The target was a PqqA binding protein from Alphaproteobacteria. Its binding site comprised helical segments and adjoining loops, with nonpolar side chains lying among several acidic ones.

Target sequence: MSVDPNEKPFLPRGVRLHFDKVRDDWVLLAPERAIRLDDIGLAILNELDGERSLSMIATSLAEKYGAPADQVATDCVEFLQSLVDRRFVELRQ

Starting 89-residue minibinder: SLRERAERLTARFLRSRAKLLMIGEDEVAAKLLANYQGFRRGLRENRRDPRHYRIGQKFFARYLRSIRLEYLAPRFGNEGAAEDAADER

Co-folded model of the target and the binder:
Amino acid sequence: MSVDPNEKPFLPRGVRLHFDKVRDDWVLLAPERAIRLDDIGLAILNELDGERSLSMIATSLAEKYGAPADQVATDCVEFLQSLVDRRFVELRQ
Amino acid sequence: SLRERAERLTARFLRSRAKLLMIGEDEVAAKLLANYQGFRRGLRENRRDPRHYRIGQKFFARYLRSIRLEYLAPRFGNEGAAEDAADER
Repeated sequence: MSVDPNEKPFLPRGVRLHFDKVRDDWVLLAPERAIRLDDIGLAILNELDGERSLSMIATSLAEKYGAPADQVATDCVEFLQSLVDRRFVELRQ
Repeated sequence: SLRERAERLTARFLRSRAKLLMIGEDEVAAKLLANYQGFRRGLRENRRDPRHYRIGQKFFARYLRSIRLEYLAPRFGNEGAAEDAADER
């Protein structure tokens, strides 16, 4: 499934952000698997609410971090596409 | 350090802008300047939050890399690739 900037990304049931105290870093946790997150990935996932479109989230992040909007949108699409492919993130219209 | 990365990003911005102007990409150079000014403004507003500052720097580093790959690499080769990697860590 290809990520559309007008779609609304969300963490499906059973998937959550979790702080791994042993490694001192954040993971995206599902029932039988996890992936480690870097600063940018965590920043993006913290914006997911199932109500805002990807384009609205990218605009918000660009404003928050003083970052170029088209670069932030590209980073969001690439990151979220990888998570949709791995079924950690879902999209709704 | 955050200060050292900020200094490297400023130097990369200056070099990238100069190269864009040299090859006649004036509109891209103007957009790069505007985005650099926004980046600097965001840093001033969040000086006390190291994580926020670091995330902002990483987004801007990725932007500089995309400018290099799209506009500069076709004419200047792979110059600057090592700097991309250093600043995105």

The binder faced the site mainly through helix 3, with further contacts from helix 2. Each variant carried mutations in the binder and was compared with the working design, the best one up to that point. All structures and effects on binding were computed, not measured.

## Variant 1: positions 63 and 66

Where Y63→F and S66→E were made, predicted affinity fell sharply. On binder helix 3, Y63 had rested against target P68 and Q71, and S66 had hydrogen-bonded to that glutamine. The variant could not be placed reliably on the target, so its contacts were unknown and neither mutation could be singled out. The starting design was retained.

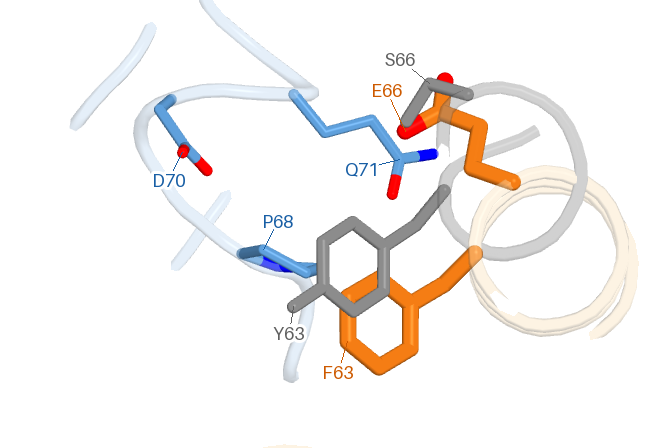
Y63→F and S66→E near target P68, D70 and Q71, with old side chains in gray, new ones in orange and target residues in blue. Each close-up shows one of several predicted models, with close polar atoms joined by dashes; the text goes by what most predictions agree on, which may be fewer bonds.

## Variant 2: position 54

With R54→A installed, the design was predicted to be about an equivalent binder. The arginine had formed a salt bridge with target D39, whereas alanine made no consistent contact. The bridge appeared dispensable, perhaps because binder R51 and K58 also paired with D39. R54 was kept.

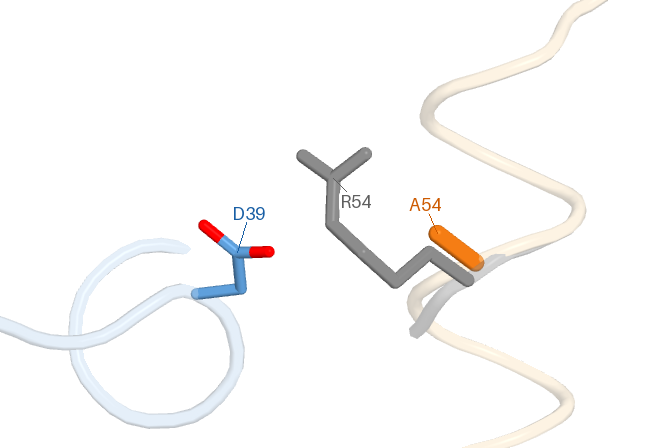
R54→A beside target D39.

## Variant 3: position 60

Given F60→V, the variant was expected to fall short of the working design and was dropped. Phenylalanine had leaned on target P68, while the smaller valine only grazed G66 and P68. Hydrogen bonds from binder F39 and H52 to the target backbone also disappeared, suggesting that the ring helped position neighboring parts of the interface.

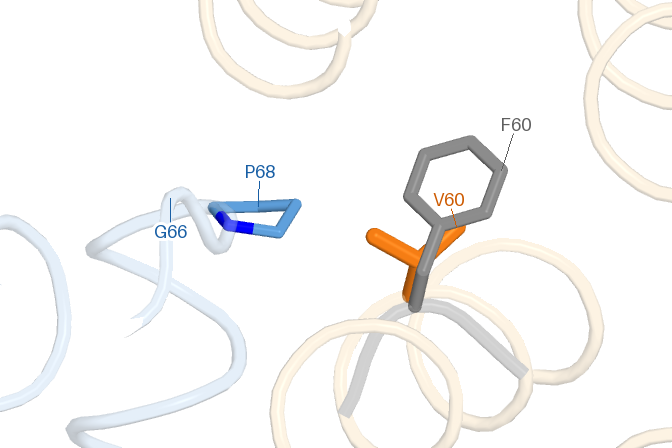
F60→V near target G66 and P68.

## Variant 4: position 62

Swapping in R62→Y left a weaker predicted binder, which was set aside. Arginine had formed salt bridges with target D38 and D75 while touching I40 and Q71. Tyrosine lay against I40 and D75 but offered no positive charge to this acidic patch, a likely reason for the decline. Binder F60 also lost contact with target P68.

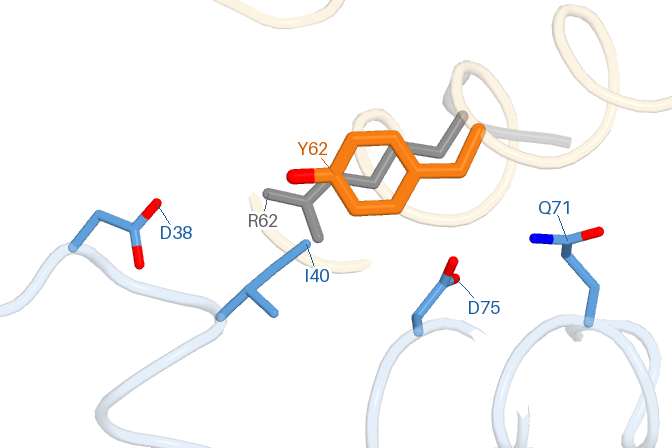
R62→Y among target D38, I40, Q71 and D75.

## Variant 5: position 56

Where G56→M was made, modelled affinity climbed. Glycine in helix 3 had scarcely reached target Y65, whereas methionine packed against it, plausibly burying more nonpolar surface. Elsewhere, binder R62 shifted its packing from target Q71 to D75, and binder F39 and F60 lost their contacts with target G66 and P68, respectively. This variant became the working design.

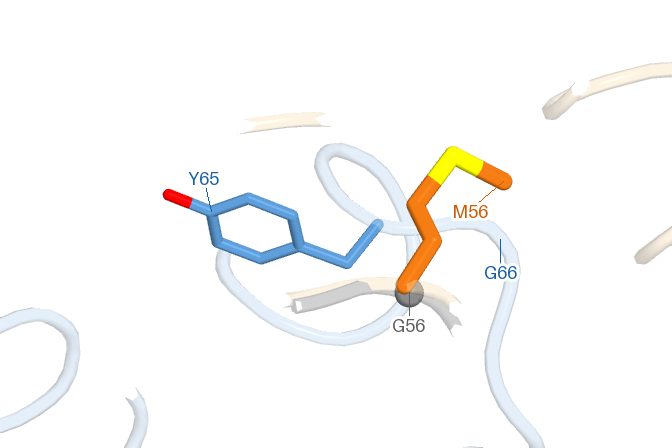
G56→M beside target Y65 and G66.

## Variant 6: positions 56 and 58

With M56→F and K58→H installed, the design was predicted to be a far inferior binder. Phenylalanine still met target Y65, and histidine still met I40 but lacked lysine's salt bridge to D39. Binder H52 switched its hydrogen bond from the target's K64 backbone to Y65. The rigid ring, the lost charge or both may have been responsible, and neither mutation was kept.

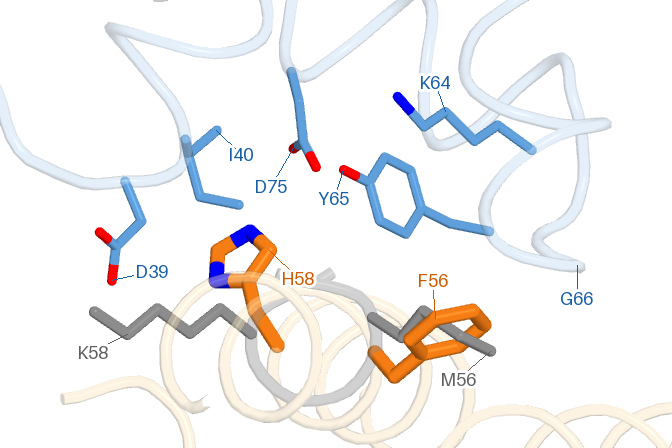
M56→F and K58→H with target residues including D39, I40, K64 and Y65.

## Variant 7: position 62

Given R62→L, the variant was expected to bind less well than the working design, in which the arginine paired with target D75 and E78. Leucine preserved packing against D75 but could not form salt bridges. As with tyrosine, the result suggested that charge mattered here, and R62 stayed.

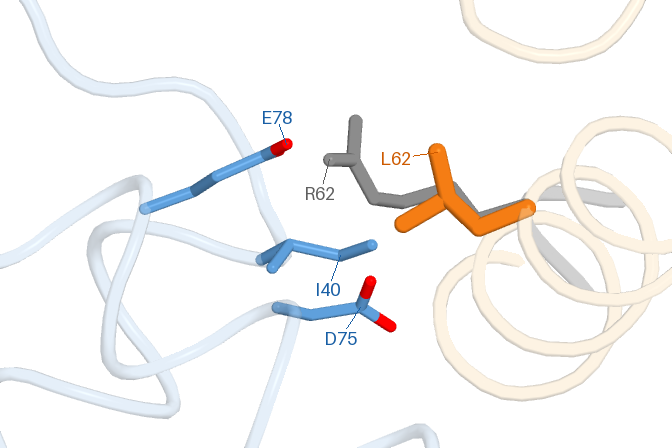
R62→L near target I40, D75 and E78.

## Variant 8: positions 51 and 59

Swapping in R51→L and F59→R left a much weaker predicted binder, with no dependable binding geometry. Binder R51 had paired with target D39, and F59 had sat among target I40, Y65, A67 and V72. A charge in that largely nonpolar pocket was probably costly, although the mutations were not separated. Both were discarded.

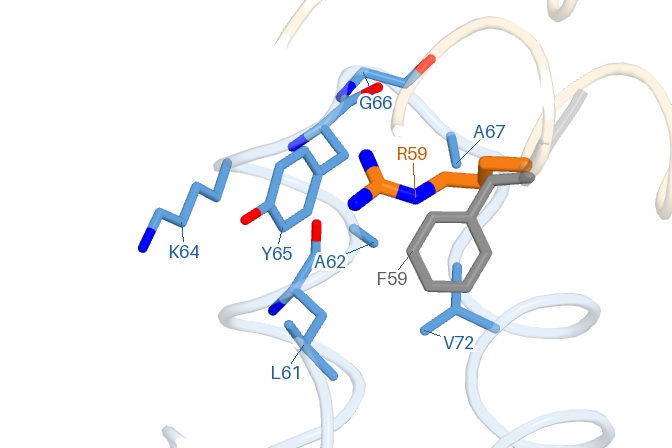
F59→R, overlaid on the earlier design's pose, with target residues including L61, Y65, A67 and V72.

## Variant 9: positions 55 and 56

Where I55→R and M56→Y were made, computed affinity dropped steeply. Binder I55 had fitted against target D39, A43 and Y65, with binder M56 also touching Y65. The larger, more polar replacements may have crowded this surface, but the modelled complex was too uncertain to show it. The working design was unchanged.

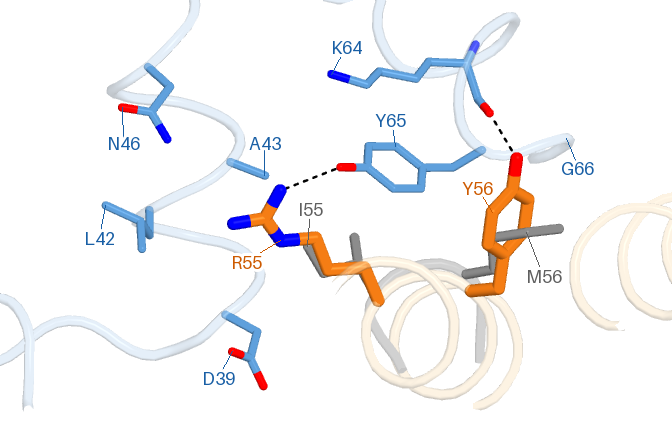
I55→R and M56→Y with target residues including D39, A43 and Y65.

## Variant 10: positions 35 and 63

With N35→D and Y63→D installed, the design was modelled as a much poorer binder and was not retained. Both positions still touched target P68, but position 63 no longer reached target Q71. Although binder R62 gained contacts with target D38 and Q71, removing an aromatic ring and adding negative charges near an acidic site may have outweighed them.

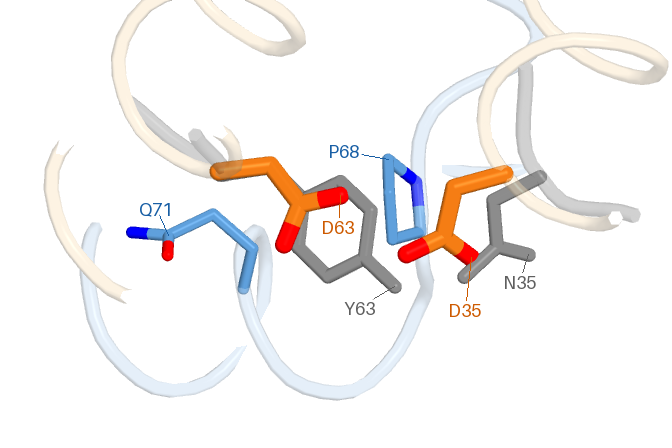
N35→D and Y63→D near target P68 and Q71.

## Variant 11: positions 35 and 55

Given N35→L and I55→N, the variant was expected to fall far short of the working design. Leucine maintained the contact with target P68. Asparagine hydrogen-bonded to target Y65 but gave up isoleucine's packing against D39 and A43, and binder R51 lost its bridge to D39. Reduced nonpolar contact at position 55 was a plausible but unisolated cause. Neither mutation was adopted.

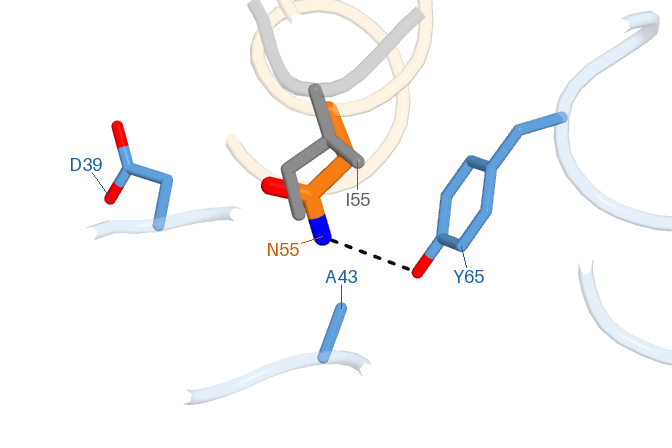
I55→N among target D39, A43 and Y65.

## Variant 12: positions 58 and 59

Swapping in K58→L and F59→W produced a stronger predicted binder. Leucine stayed against target I40 without the salt bridge to D39. Tryptophan retained phenylalanine's contacts, reached target I44, L61 and D75, and hydrogen-bonded to D75. Its larger ring and NH donor appeared to suit a nonpolar pocket with an acidic edge, though it was not tested alone. Both mutations entered the working design.

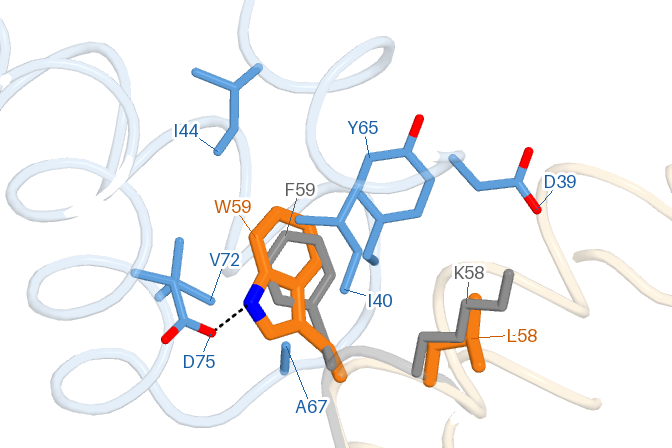
K58→L and F59→W with target D39, I40, I44, Y65, A67, V72 and D75.

## Variant 13: positions 52 and 63

Where H52→S and Y63→L were made, predicted affinity fell substantially, and both were rejected. Serine touched target Y65 but lost histidine's packing and backbone hydrogen bond with K64. Leucine touched target P68 but not Q71, and binder W59 lost contact with target I44. Either mutation could have loosened the fit.

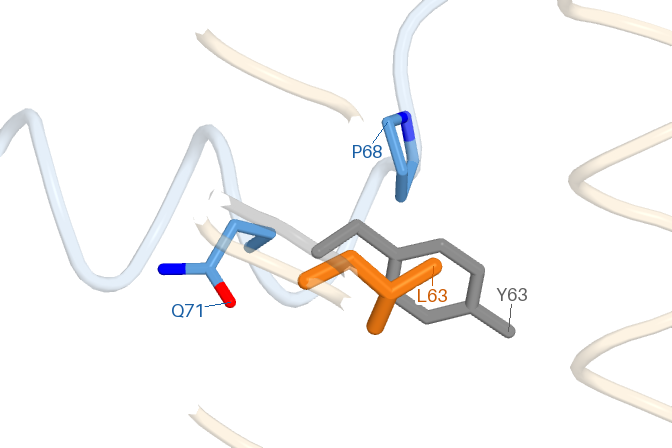
Y63→L beside target P68 and Q71.

## Variant 14: position 56

With M56→G installed, the design was predicted to be a comparable binder. Packing against target Y65 largely vanished, while the backbone hydrogen bond between binder F39 and target G66 returned. These effects may have balanced once L58 and W59 were present, though the contacts did not explain why methionine had helped only earlier. The working design kept M56.

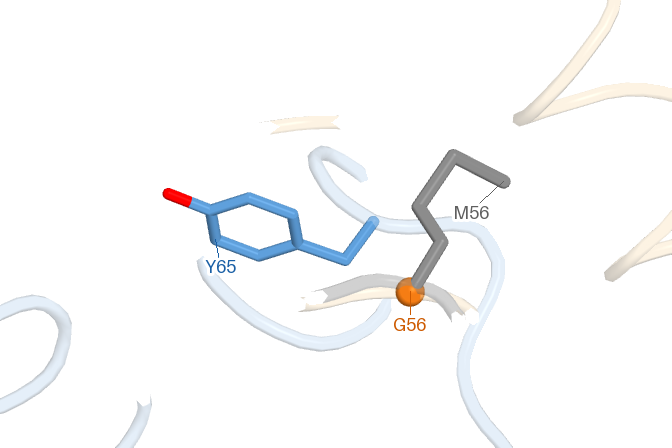
M56→G beside target Y65.

## Variant 15: positions 52 and 56

Given H52→A and M56→G, the variant was expected to surpass the working design in binding, and it took that design's place. Alanine touched target Y65 but released K64, and glycine only brushed Y65. On binder helix 2, F39, R41 and N46 gained hydrogen bonds to the target backbone at G66, E63 and K64, respectively.

Because M56→G alone had made little difference, the gain pointed to H52→A, at least alongside glycine. Small residues at both positions may have let helix 2 approach. The earlier serine had instead been accompanied by M56 and L63.

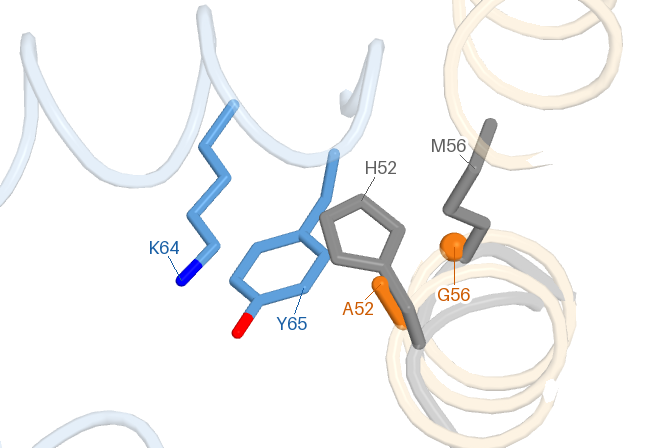
H52→A and M56→G near target K64 and Y65.

## Variant 16: position 58

Swapping in L58→K left an about equally good predicted binder. Leucine by then only skimmed target D39 and I40, and lysine restored the salt bridge to D39 without evident benefit. This suggested that tryptophan had supplied the gain in variant 12. L58 remained.

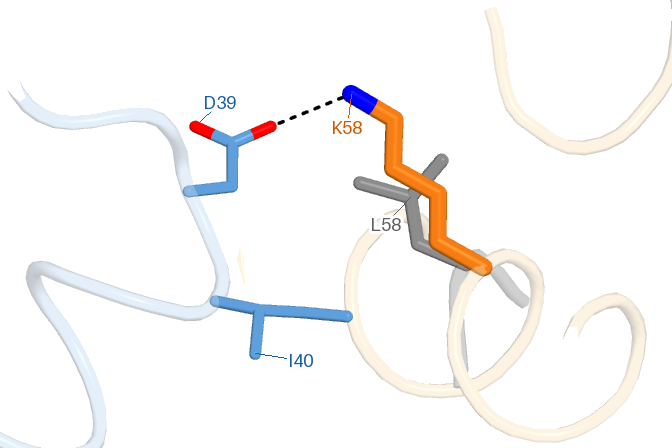
L58→K beside target D39 and I40.

## Variant 17: positions 41 and 54

Where R41→K and R54→L were made, modelled affinity was essentially preserved. Lysine lost arginine's hydrogen bond to the backbone of target E63, and leucine replaced the salt bridge to target D39 with a marginal contact. Neither interaction appeared essential, and the working design stood.

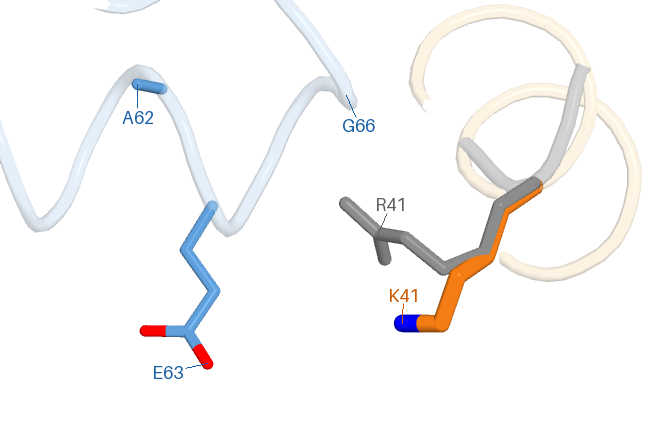
R41→K near target A62, E63 and G66.

## Final design and interface preferences

The best design overall was variant 15, which was predicted to bind far better than the start. It differed by H52→A, K58→L and F59→W, with position 56 back at glycine.

Final sequence: SLRERAERLTARFLRSRAKLLMIGEDEVAAKLLANYQGFRRGLRENRRDPRAYRIGQLWFARYLRSIRLEYLAPRFGNEGAAEDAADER

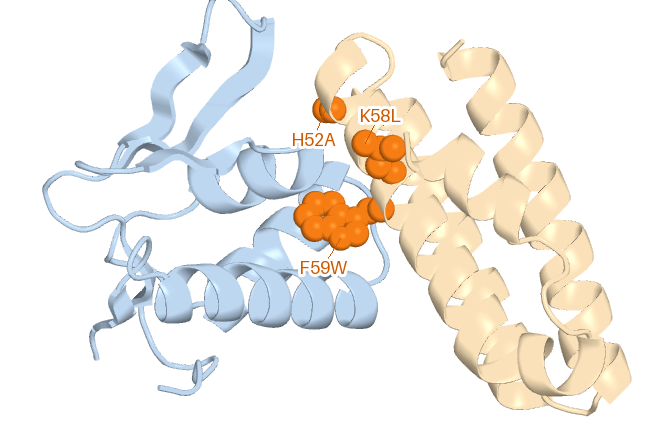
The final complex, with the target in pale blue, the binder in pale orange and side chains that differ from the start as orange spheres.

The predictions favored an interface carried by binder helix 3, centered on tryptophan at position 59 to fill the target pocket and hydrogen-bond to D75. Around it, they favored nonpolar isoleucine at 55 against target Y65, positively charged arginine at 62 for target D38 and D75, and phenylalanine over valine at 60 against target P68. They also supported keeping binder Y63 and S66 beside target Q71, although these, like I55, were changed only in paired mutations.

Small residues at binder positions 52 and 56 were favored together, apparently leaving room for helix 2 to hydrogen-bond to the target backbone. Positions 41, 54 and 58 tolerated some substitutions, and individual salt bridges from the latter two to target D39 added little. The predictions argued against removing the charge at 62 or shrinking 60. On the less direct evidence of paired mutations, they also disfavored polar or charged residues at 55, a charge at 59, and added acidic residues facing target P68 and Q71.